# Mutations at the interface of a minibinder and a Rhodocyclus PEP-CTERM protein

The binder covered a surface of strands and adjoining loops on a PEPxxWA-CTERM sorting domain-containing protein from Rhodocyclus. Small and hydrophobic side chains lined the strands, and one loop presented phenylalanines.

Target sequence: MTHSLRKKAVGVAVMLGLAAASLAPLQASATTYDLGVNPSFADTVTYKVKGTFEDLFTFTLNPAADLAAQGVALNFTKFSNITGGTFQLFSGIPGSKQATSIGTSVSLNNIEHDYFKLSSGDYFFNVRGKVDGTGGGSYIFSLVATPVPEPGEWALLLSGLGLIGTMIRRRSRSLGA

Starting binder, a two-helix design of 70 residues: DDDDDEDEKEEIKEEIKEQLKKIAKLLKFQMKKLFRKRGGKDDPDKVKEVLVDAVDDLLDEIEEFLKANA

The two are predicted to dock like this:
């Protein structure tokens, strides 16, 4: 009877070890981006090899701020694809046991997600997914820490949209030339 | 044979247009928030330049990918 319990314990350890070893060849990738204090960030992240990824975007809020994030997977059917791409906000430091999720996981579906009245402190986004395109996969992630808007900022916003519109038109002509 | 190739090429062109629309939507989000965040203290032209450069890098990546699979 004692031999049976020992075999069970060894069998469980071997199964857990093999499962862990079997998951390692899936080419998991993790990159940490330090965005600094009260970030204004947008960048494209590209993976050329299939596998899961878990990218961390770390930042600090000082003072307290509203935060807005938006992410989108750039999927080209067979050639570039991310399956199940999401982002999730946490307070704290990555890897700390004190790290606490804020809100829910959000799909990389190009829809703005807002977080209001976040206290000053350390935060990170965890962006995860599975790259399964034959040429890889890409996403864009953007986040902005913003104070409460003042009344005059409406005029500035409208002017900024006008500038973007003229730049898009000018750029199209330059690319055609 | 040739019909399958033409359908696949047209589908790829339509998907490129769709990704460009996604990029444009994200740029509008970023500009809206940056104008609200800064209240006129930061240089919005500098932020806009960074976003345009990111779009250019993405378009270059797409072009390189299409060339490799042509």
């Amino acid at each position: 009877m004692t031999h049976s319990l020992r075999k069970k314990a060894v069998g469980v350890a071997v199964m857990l070890g093999l499962a862990a070893a079997s998951l390692a060849p899936l080419q998991a990738s993790a990159t940490t981006y330090d965005l600094g204090v009260n970030p204004s960030f947008a960048d494209t992240v590209t993976y050329k090899v299939k596998g899961t990824f878990e990218d961390l975007f770390t930042f600090t809020l000082n003072p307290a701020a509203d935060l807005a994030a938006q992410g989108v997977a750039l999927n080209f059917t067979k050639f570039s694809n991310i399956t199940g791409g999401t982002f999730q906000l946490f307070s704290g430091i990555p890897g700390s046991k004190q790290a606490t999720s804020i809100g829910t996981s959000v799909s990389l579906n190009n829809i703005e997600h807002d977080y209001f009245k976040l206290s000053s402190g350390d935060y990170f986004f965890n962006v995860r997914g599975k790259v399964d395109g034959t040429g890889g996969g890409s996403y864009i992630f953007s986040l902005v820490a913003t104070p409460v808007p003042e009344p005059g900022e409406w005029a500035l916003l409208l002017s900024g949209l006008g500038l973007i519109g003229t730049m898009i038109r000018r750029r199209s002509r330059s690319l055609g030339a | 044979d040739d019909d399958d190739d033409e359908d696949e090429k047209e589908e790829i062109k339509e998907e490129i247009k769709e990704q460009l629309k996604k990029i444009a939507k994200l740029l509008k989000f970023q500009m809206k928030k940056l104008f609200r965040k800064r209240g006129g203290k930061d240089d919005p032209d500098k932020v806009k330049e960074v976003l345009v450069d990111a779009v250019d890098d993405l378009l270059d990546e797409i072009e390189e990918f299409l060339k490799a699979n042509a």

All structures and binding outcomes were computed, and none was tested experimentally. Each candidate carried mutations made in the current lead, initially the starting binder, and was compared with it.

## K25E, F29Y and K37F

The K25E/F29Y/K37F variant was predicted to bind less tightly than the current lead. In the lead's first helix, K25 hydrogen-bonded to target N110, F29 rested on target A68, A69, Q70, E112 and S142, and K37 hydrogen-bonded to target S40. The variant could not be placed reliably, so its contacts were unknown.

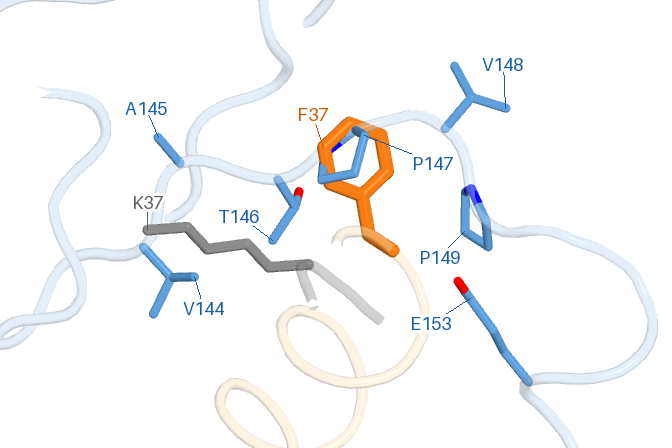
K37F near target V144–P149, with the variant overlaid on the earlier pose (old side chain gray, new orange, target residues blue). Throughout, dashed lines are the polar contacts of just the one model drawn; the description keeps to bonds found in a majority of the models.

## F29H, D45E and K48S

Introducing F29H, D45E and K48S decreased predicted affinity, and no dependable pose emerged. Only F29 had steadily touched the target, making its smaller, more polar replacement the likeliest cause.

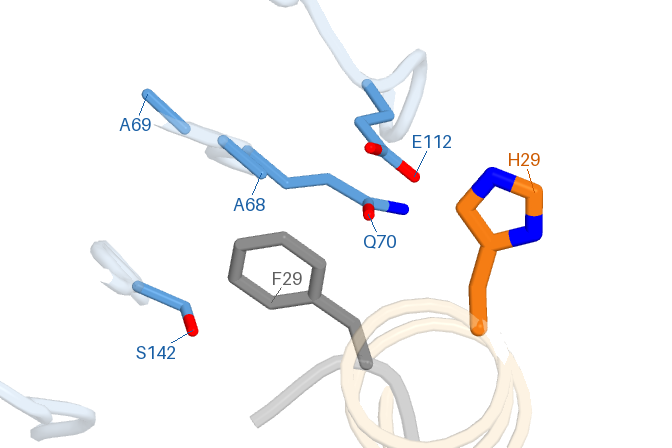
F29H with target A68–Q70, E112 and S142.

## L26Y, F29M and R38H

The L26Y/F29M/R38H variant was expected to lose affinity, and its placement was also uncertain. Binder L26 had lain against target I140 and S142, while R38 had no stable contact. Tyrosine may have crowded the strand, or methionine may have poorly replaced the flat ring.

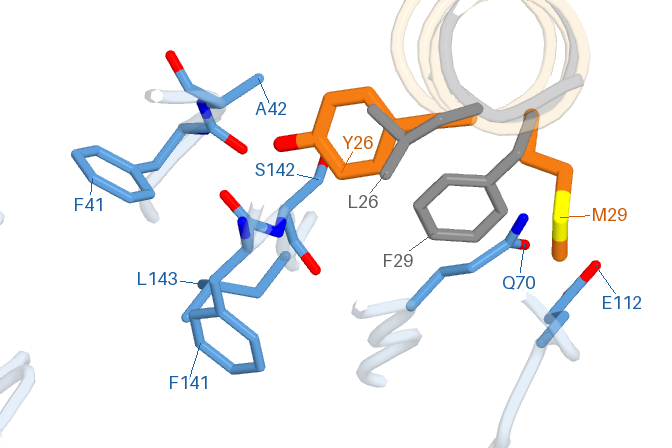
L26Y and F29M, overlaid on the earlier pose, near target Q70, E112 and F141–L143.

## E15T and I62L

Against the current lead, E15T/I62L roughly tied on predicted affinity and was not retained. Binder T15 still touched target F76 but lost the glutamate's packing and hydrogen bond with target T77, suggesting these were dispensable. Position 62 stayed out of contact, while a shifted pose brought binder L58 onto target F76.

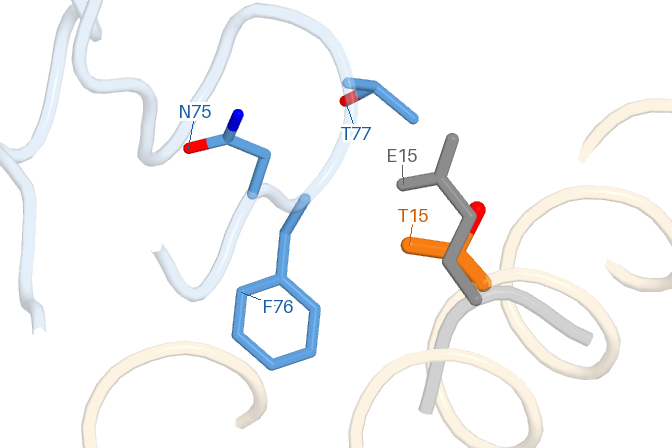
E15T with target N75–T77.

## F29N, F35W, R36W and K48F

Together, F29N, F35W, R36W and K48F gave a compromised predicted affinity, with no trustworthy pose. Among the residues replaced, only F29 had been a steady contact, again implicating its ring.

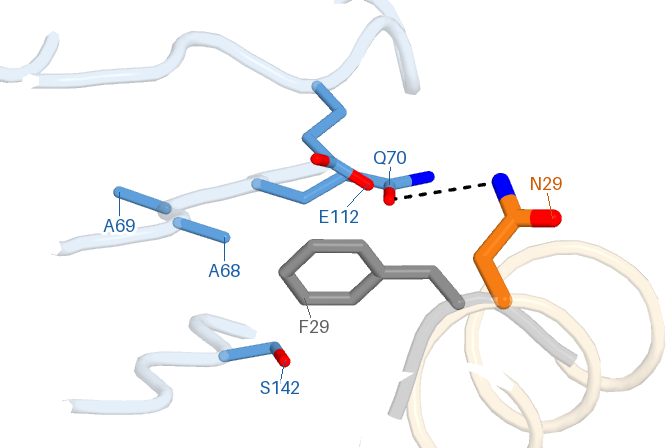
F29N with target A68–Q70, E112 and S142.

## K33N and F65Y

The K33N/F65Y complex was predicted to be tighter, and this candidate became the current lead. Binder N33 traded the lysine's salt bridges with target E112 and D114 for a hydrogen bond to E112, still touching target V144. In the shifted pose, Y65 on the second helix reached target F76 as well as F79. Broader aromatic packing may have helped, although neither mutation was tested alone.

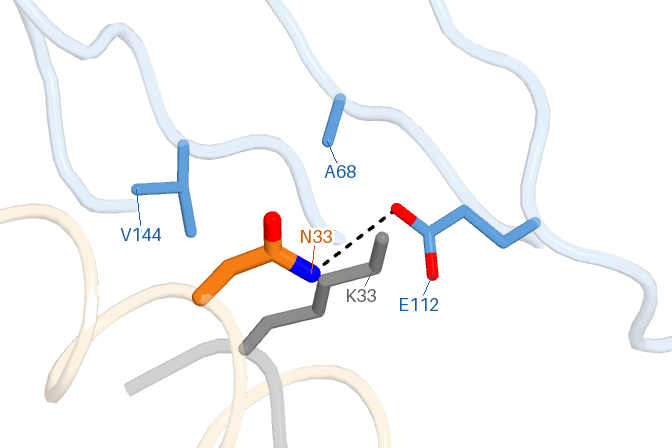
K33N with target A68, E112 and V144, the old binder overlaid on the new pose.

## R38N, E61Q and A68I

Introducing R38N, E61Q and A68I increased predicted affinity, and all were carried forward. Binder I68 packed against target F79, which alanine had only grazed, plausibly burying more hydrophobic surface. Binder Q61 made only glancing contacts, and N38 no steady ones.

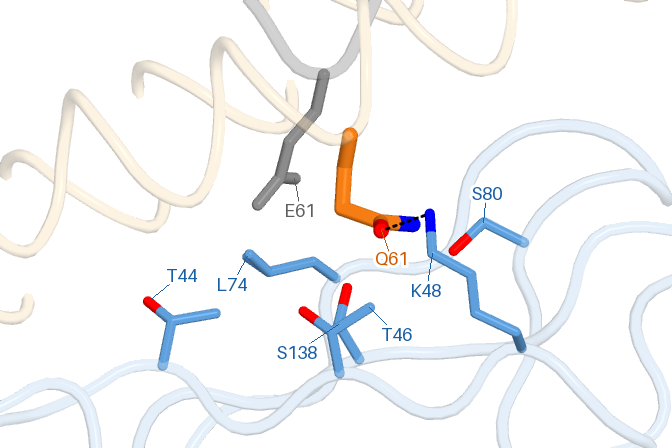
E61Q with target T44, T46, K48, L74, S80 and S138.

## Q30L and K37A

The Q30L/K37A variant was expected to gain affinity and became the current lead. Binder L30 kept its packing on target A42 but lost hydrogen bonds to target F41 and S142. A37 gave up the lysine's hydrogen bonds and most of its packing on target V144–T146. These losses did not explain the gain, though burying fewer polar groups may have saved desolvation energy.

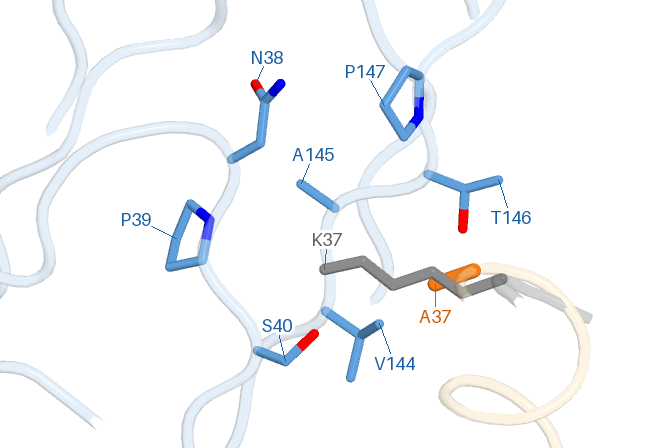
K37A with target N38–S40 and V144–P147.

## K25E, N33L and E64Q

Against the current lead, K25E/N33L/E64Q lost heavily on predicted affinity and had no reliable pose. The mutations replaced binder residues that had hydrogen-bonded to target N110 and E112 and formed a salt bridge with target K48, respectively. Both candidates carrying K25E fared badly, possibly because it put an acid near target E112, but it was never isolated.

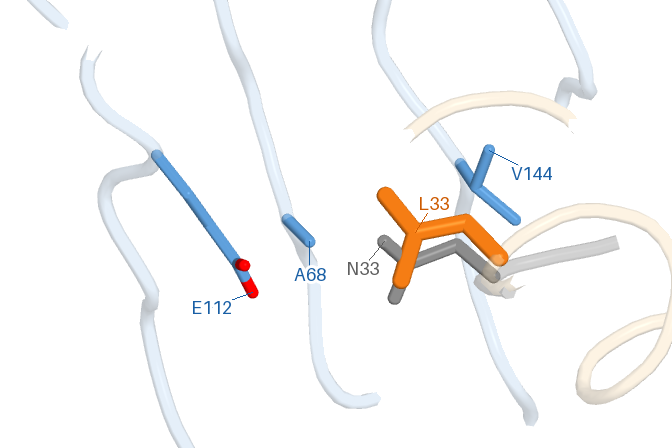
N33L with target A68, E112 and V144.

## V50Y, A54I and I68Y

Together, V50Y, A54I and I68Y improved predicted affinity and were retained. On the second helix, V50 had touched only target A42, whereas Y50 covered S40–A42 and hydrogen-bonded to S40. Binder I54 packed on target A42, D43 and I140, where alanine had made little contact, and Y68 stayed on target F79. The pose shifted, and the larger side chains probably filled space over the strands.

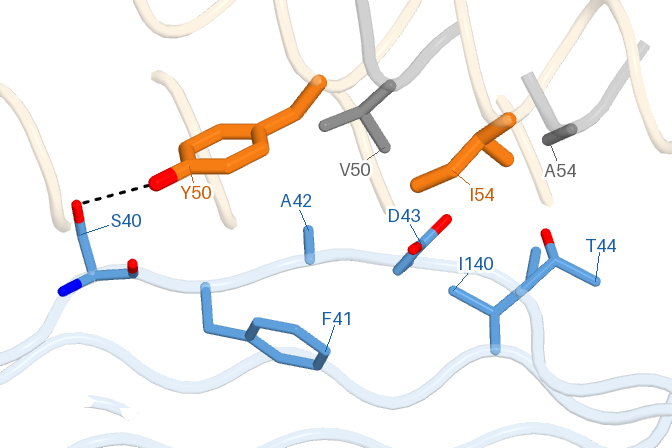
V50Y and A54I with target S40–T44 and I140.

## N33S, Y50R, L58M and E64N

The N33S/Y50R/L58M/E64N complex was predicted to be much weaker. Binder R50 kept a hydrogen bond to the backbone of target S40 but lost the ring's packing. S33 no longer bonded to target E112, and M58 left target F76, although N64 still touched target F79. Any of these losses could have contributed.

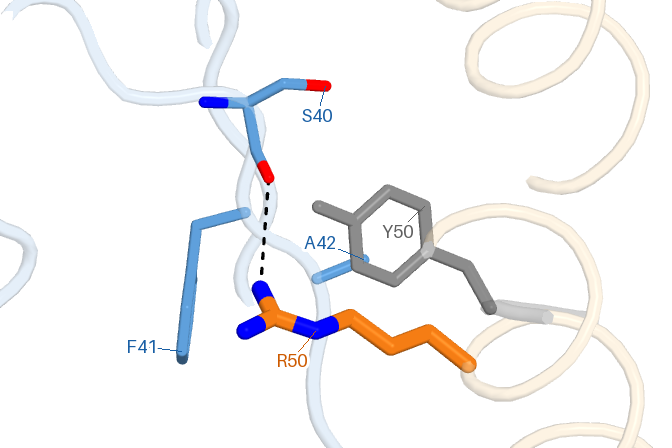
Y50R with target S40–A42.

## Q19W, Y50K, I54Q and D60L

Introducing Q19W, Y50K, I54Q and D60L sharply decreased predicted affinity. Binder K50 formed a salt bridge with target D43, and Q54 hydrogen-bonded to target D43 and T44, but both lost their packing on target A42. W19 moved its hydrogen bond from target N75 to L74, and L60 stayed clear. The new polar contacts apparently could not replace hydrophobic cover.

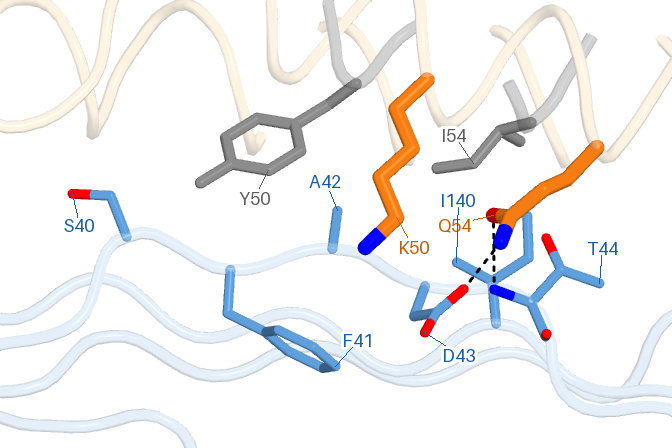
I54Q and Y50K with target S40–T44 and I140.

## A37F and Y50D

The A37F/Y50D variant was expected to lose much affinity. Binder F37 gained packing on target A145–P147, but the short, charged D50 lost all steady contact. As in the other replacements of Y50, uncovering target S40–A42 was the likely cost.

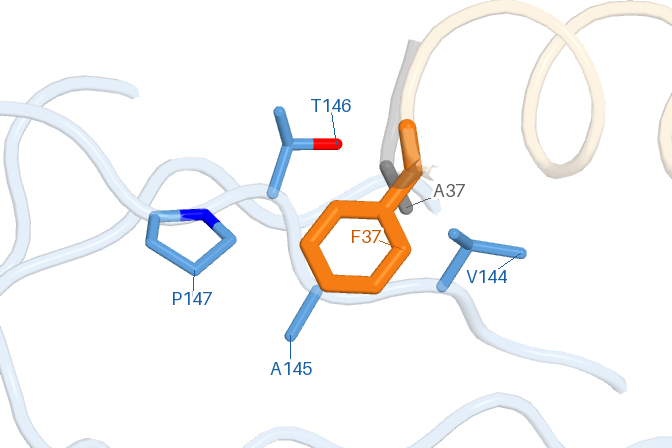
A37F with target V144–P147.

## K22A and F29Q

Against the current lead, K22A/F29Q lost by a wide margin on predicted affinity. Binder A22 lost the lysine's packing on target V72 and hydrogen bond to target A73. Q29 touched target Q70 and bonded to E112 but vacated the rest of the ring's site. The pose also shifted, separating binder Y50 from target S40, so the damage seemed to extend across both helices.

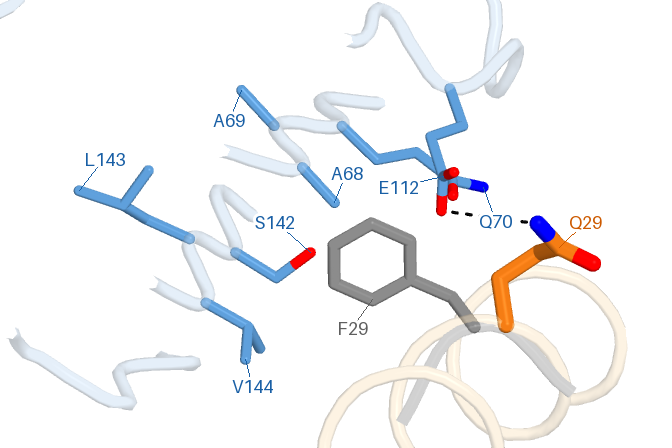
F29Q with target A68–Q70, E112 and S142–V144.

## K32H and D53F

Together, K32H and D53F roughly conserved predicted affinity and were not adopted. Binder H32 lost the salt bridge to target E112, while F53 found target R6, outside the main site. Either both changes mattered little or they cancelled.

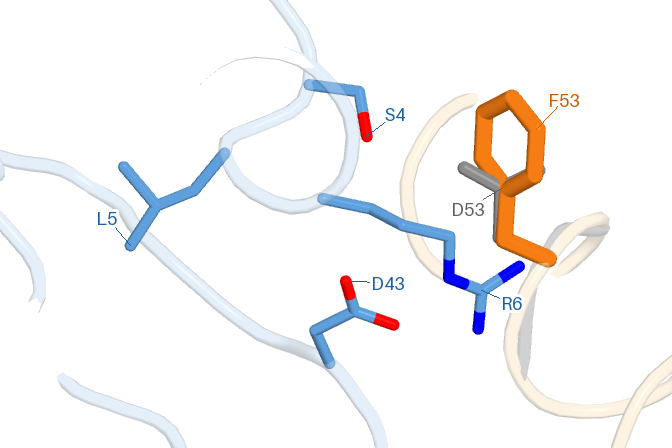
D53F with target S4–R6 and D43.

## I54V and L58A

The I54V/L58A complex was predicted to be far weaker. Binder V54 retained target A42 and I140 but lost D43, and A58 no longer reached target F76. Binder Y50 also slipped off target A42 in the shifted pose. Hydrophobic bulk thus appeared necessary in this stretch of the second helix.

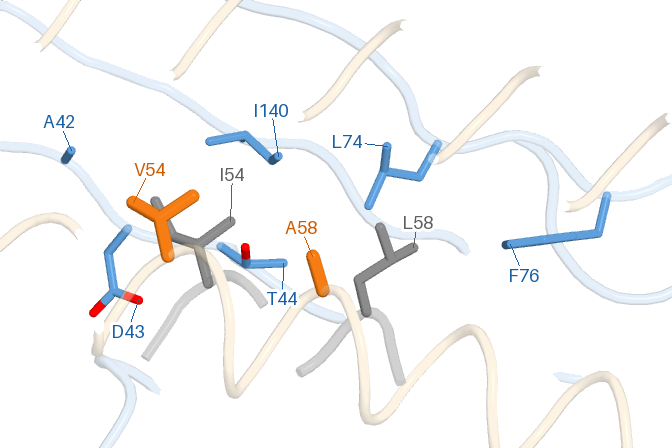
I54V and L58A with target A42–T44, L74, F76 and I140.

## E15V, E49L, V52S and D60E

Introducing E15V, E49L, V52S and D60E increased predicted affinity, producing a new lead. Binder V15 kept contact with target F76 while giving up T77, and binder Q61 gained packing on target F76. The other mutated positions had no steady contacts. Valine may have suited the aromatic neighbor, but the similar-sized threonine had accompanied a tie, so the source of the gain remained uncertain.

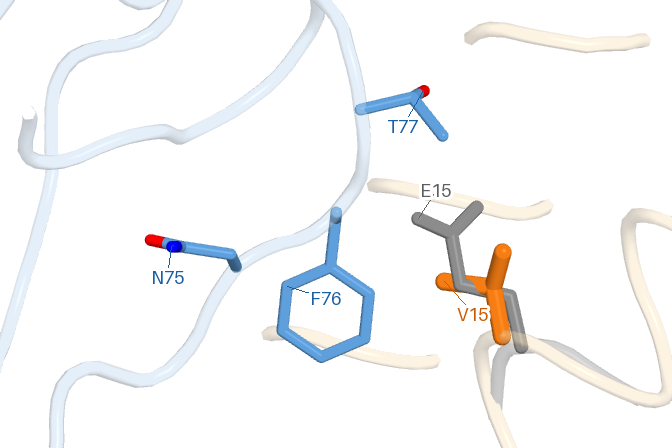
E15V with target N75–T77.

## L26H, P44L and I62V

The L26H/P44L/I62V variant was expected to lose affinity substantially. Where leucine had only brushed the target, binder H26 packed on target Q70–V72 and I140 and hydrogen-bonded to Q70, N110 and S142. However, binder V62 withdrew from target F76, F29 lost target V144, and Y50 lost packing on target S40. Binder L44 made no steady contact. Histidine may have wedged into a tight space at its neighbors' expense.

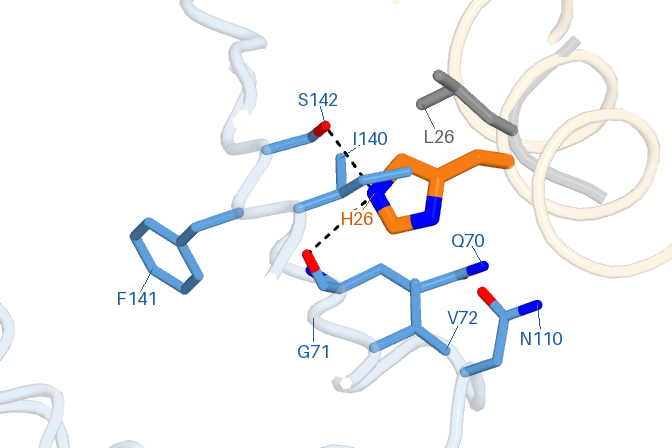
L26H with target Q70–V72, N110 and I140–S142.

## What the predictions favored

The best design was the E15V/E49L/V52S/D60E candidate, with a confidently modelled interface and much higher predicted affinity than the start. It also carried Q30L, K33N, K37A, R38N, V50Y, A54I, E61Q, F65Y and A68Y.

Final sequence: DDDDDEDEKEEIKEVIKEQLKKIAKLLKFLMKNLFRANGGKDDPDKVKLYLSDIVDDLLEQIEEYLKYNA

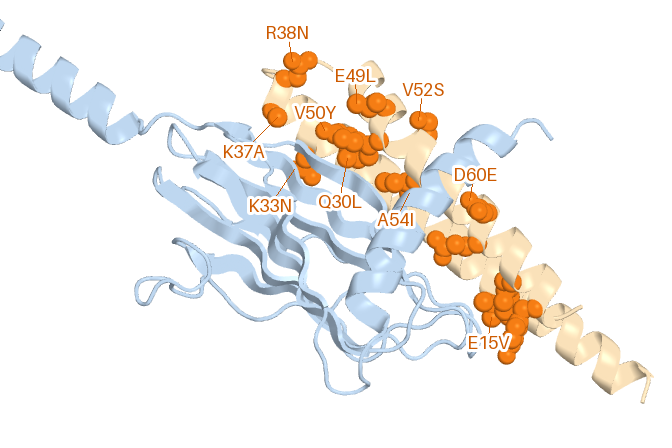
The final complex, with the target pale blue, the binder pale orange and side chains that differ from the start as orange spheres.

The predictions favored hydrophobic cover of three patches, although no mutation was tested singly. The strands around target A68–Q70 and S142–V144 favored phenylalanine at binder position 29. Target S40–D43 and I140 favored tyrosine at 50, for both packing and hydrogen bonding, and isoleucine at 54. The loop bearing target F76 and F79 favored aliphatic side chains at 58 and 62 and large ones, here tyrosines, at 65 and 68. Binder Q19, K22, K25 and N33 supplied hydrogen bonds to target N75, A73, N110 and E112, respectively.

The predictions argued against replacing binder F29, putting a charge at 50, shrinking the hydrophobic residues of the second helix, or placing a ring at 26 or an acid at 25. New hydrogen bonds and salt bridges did not compensate in the models when this packing was lost.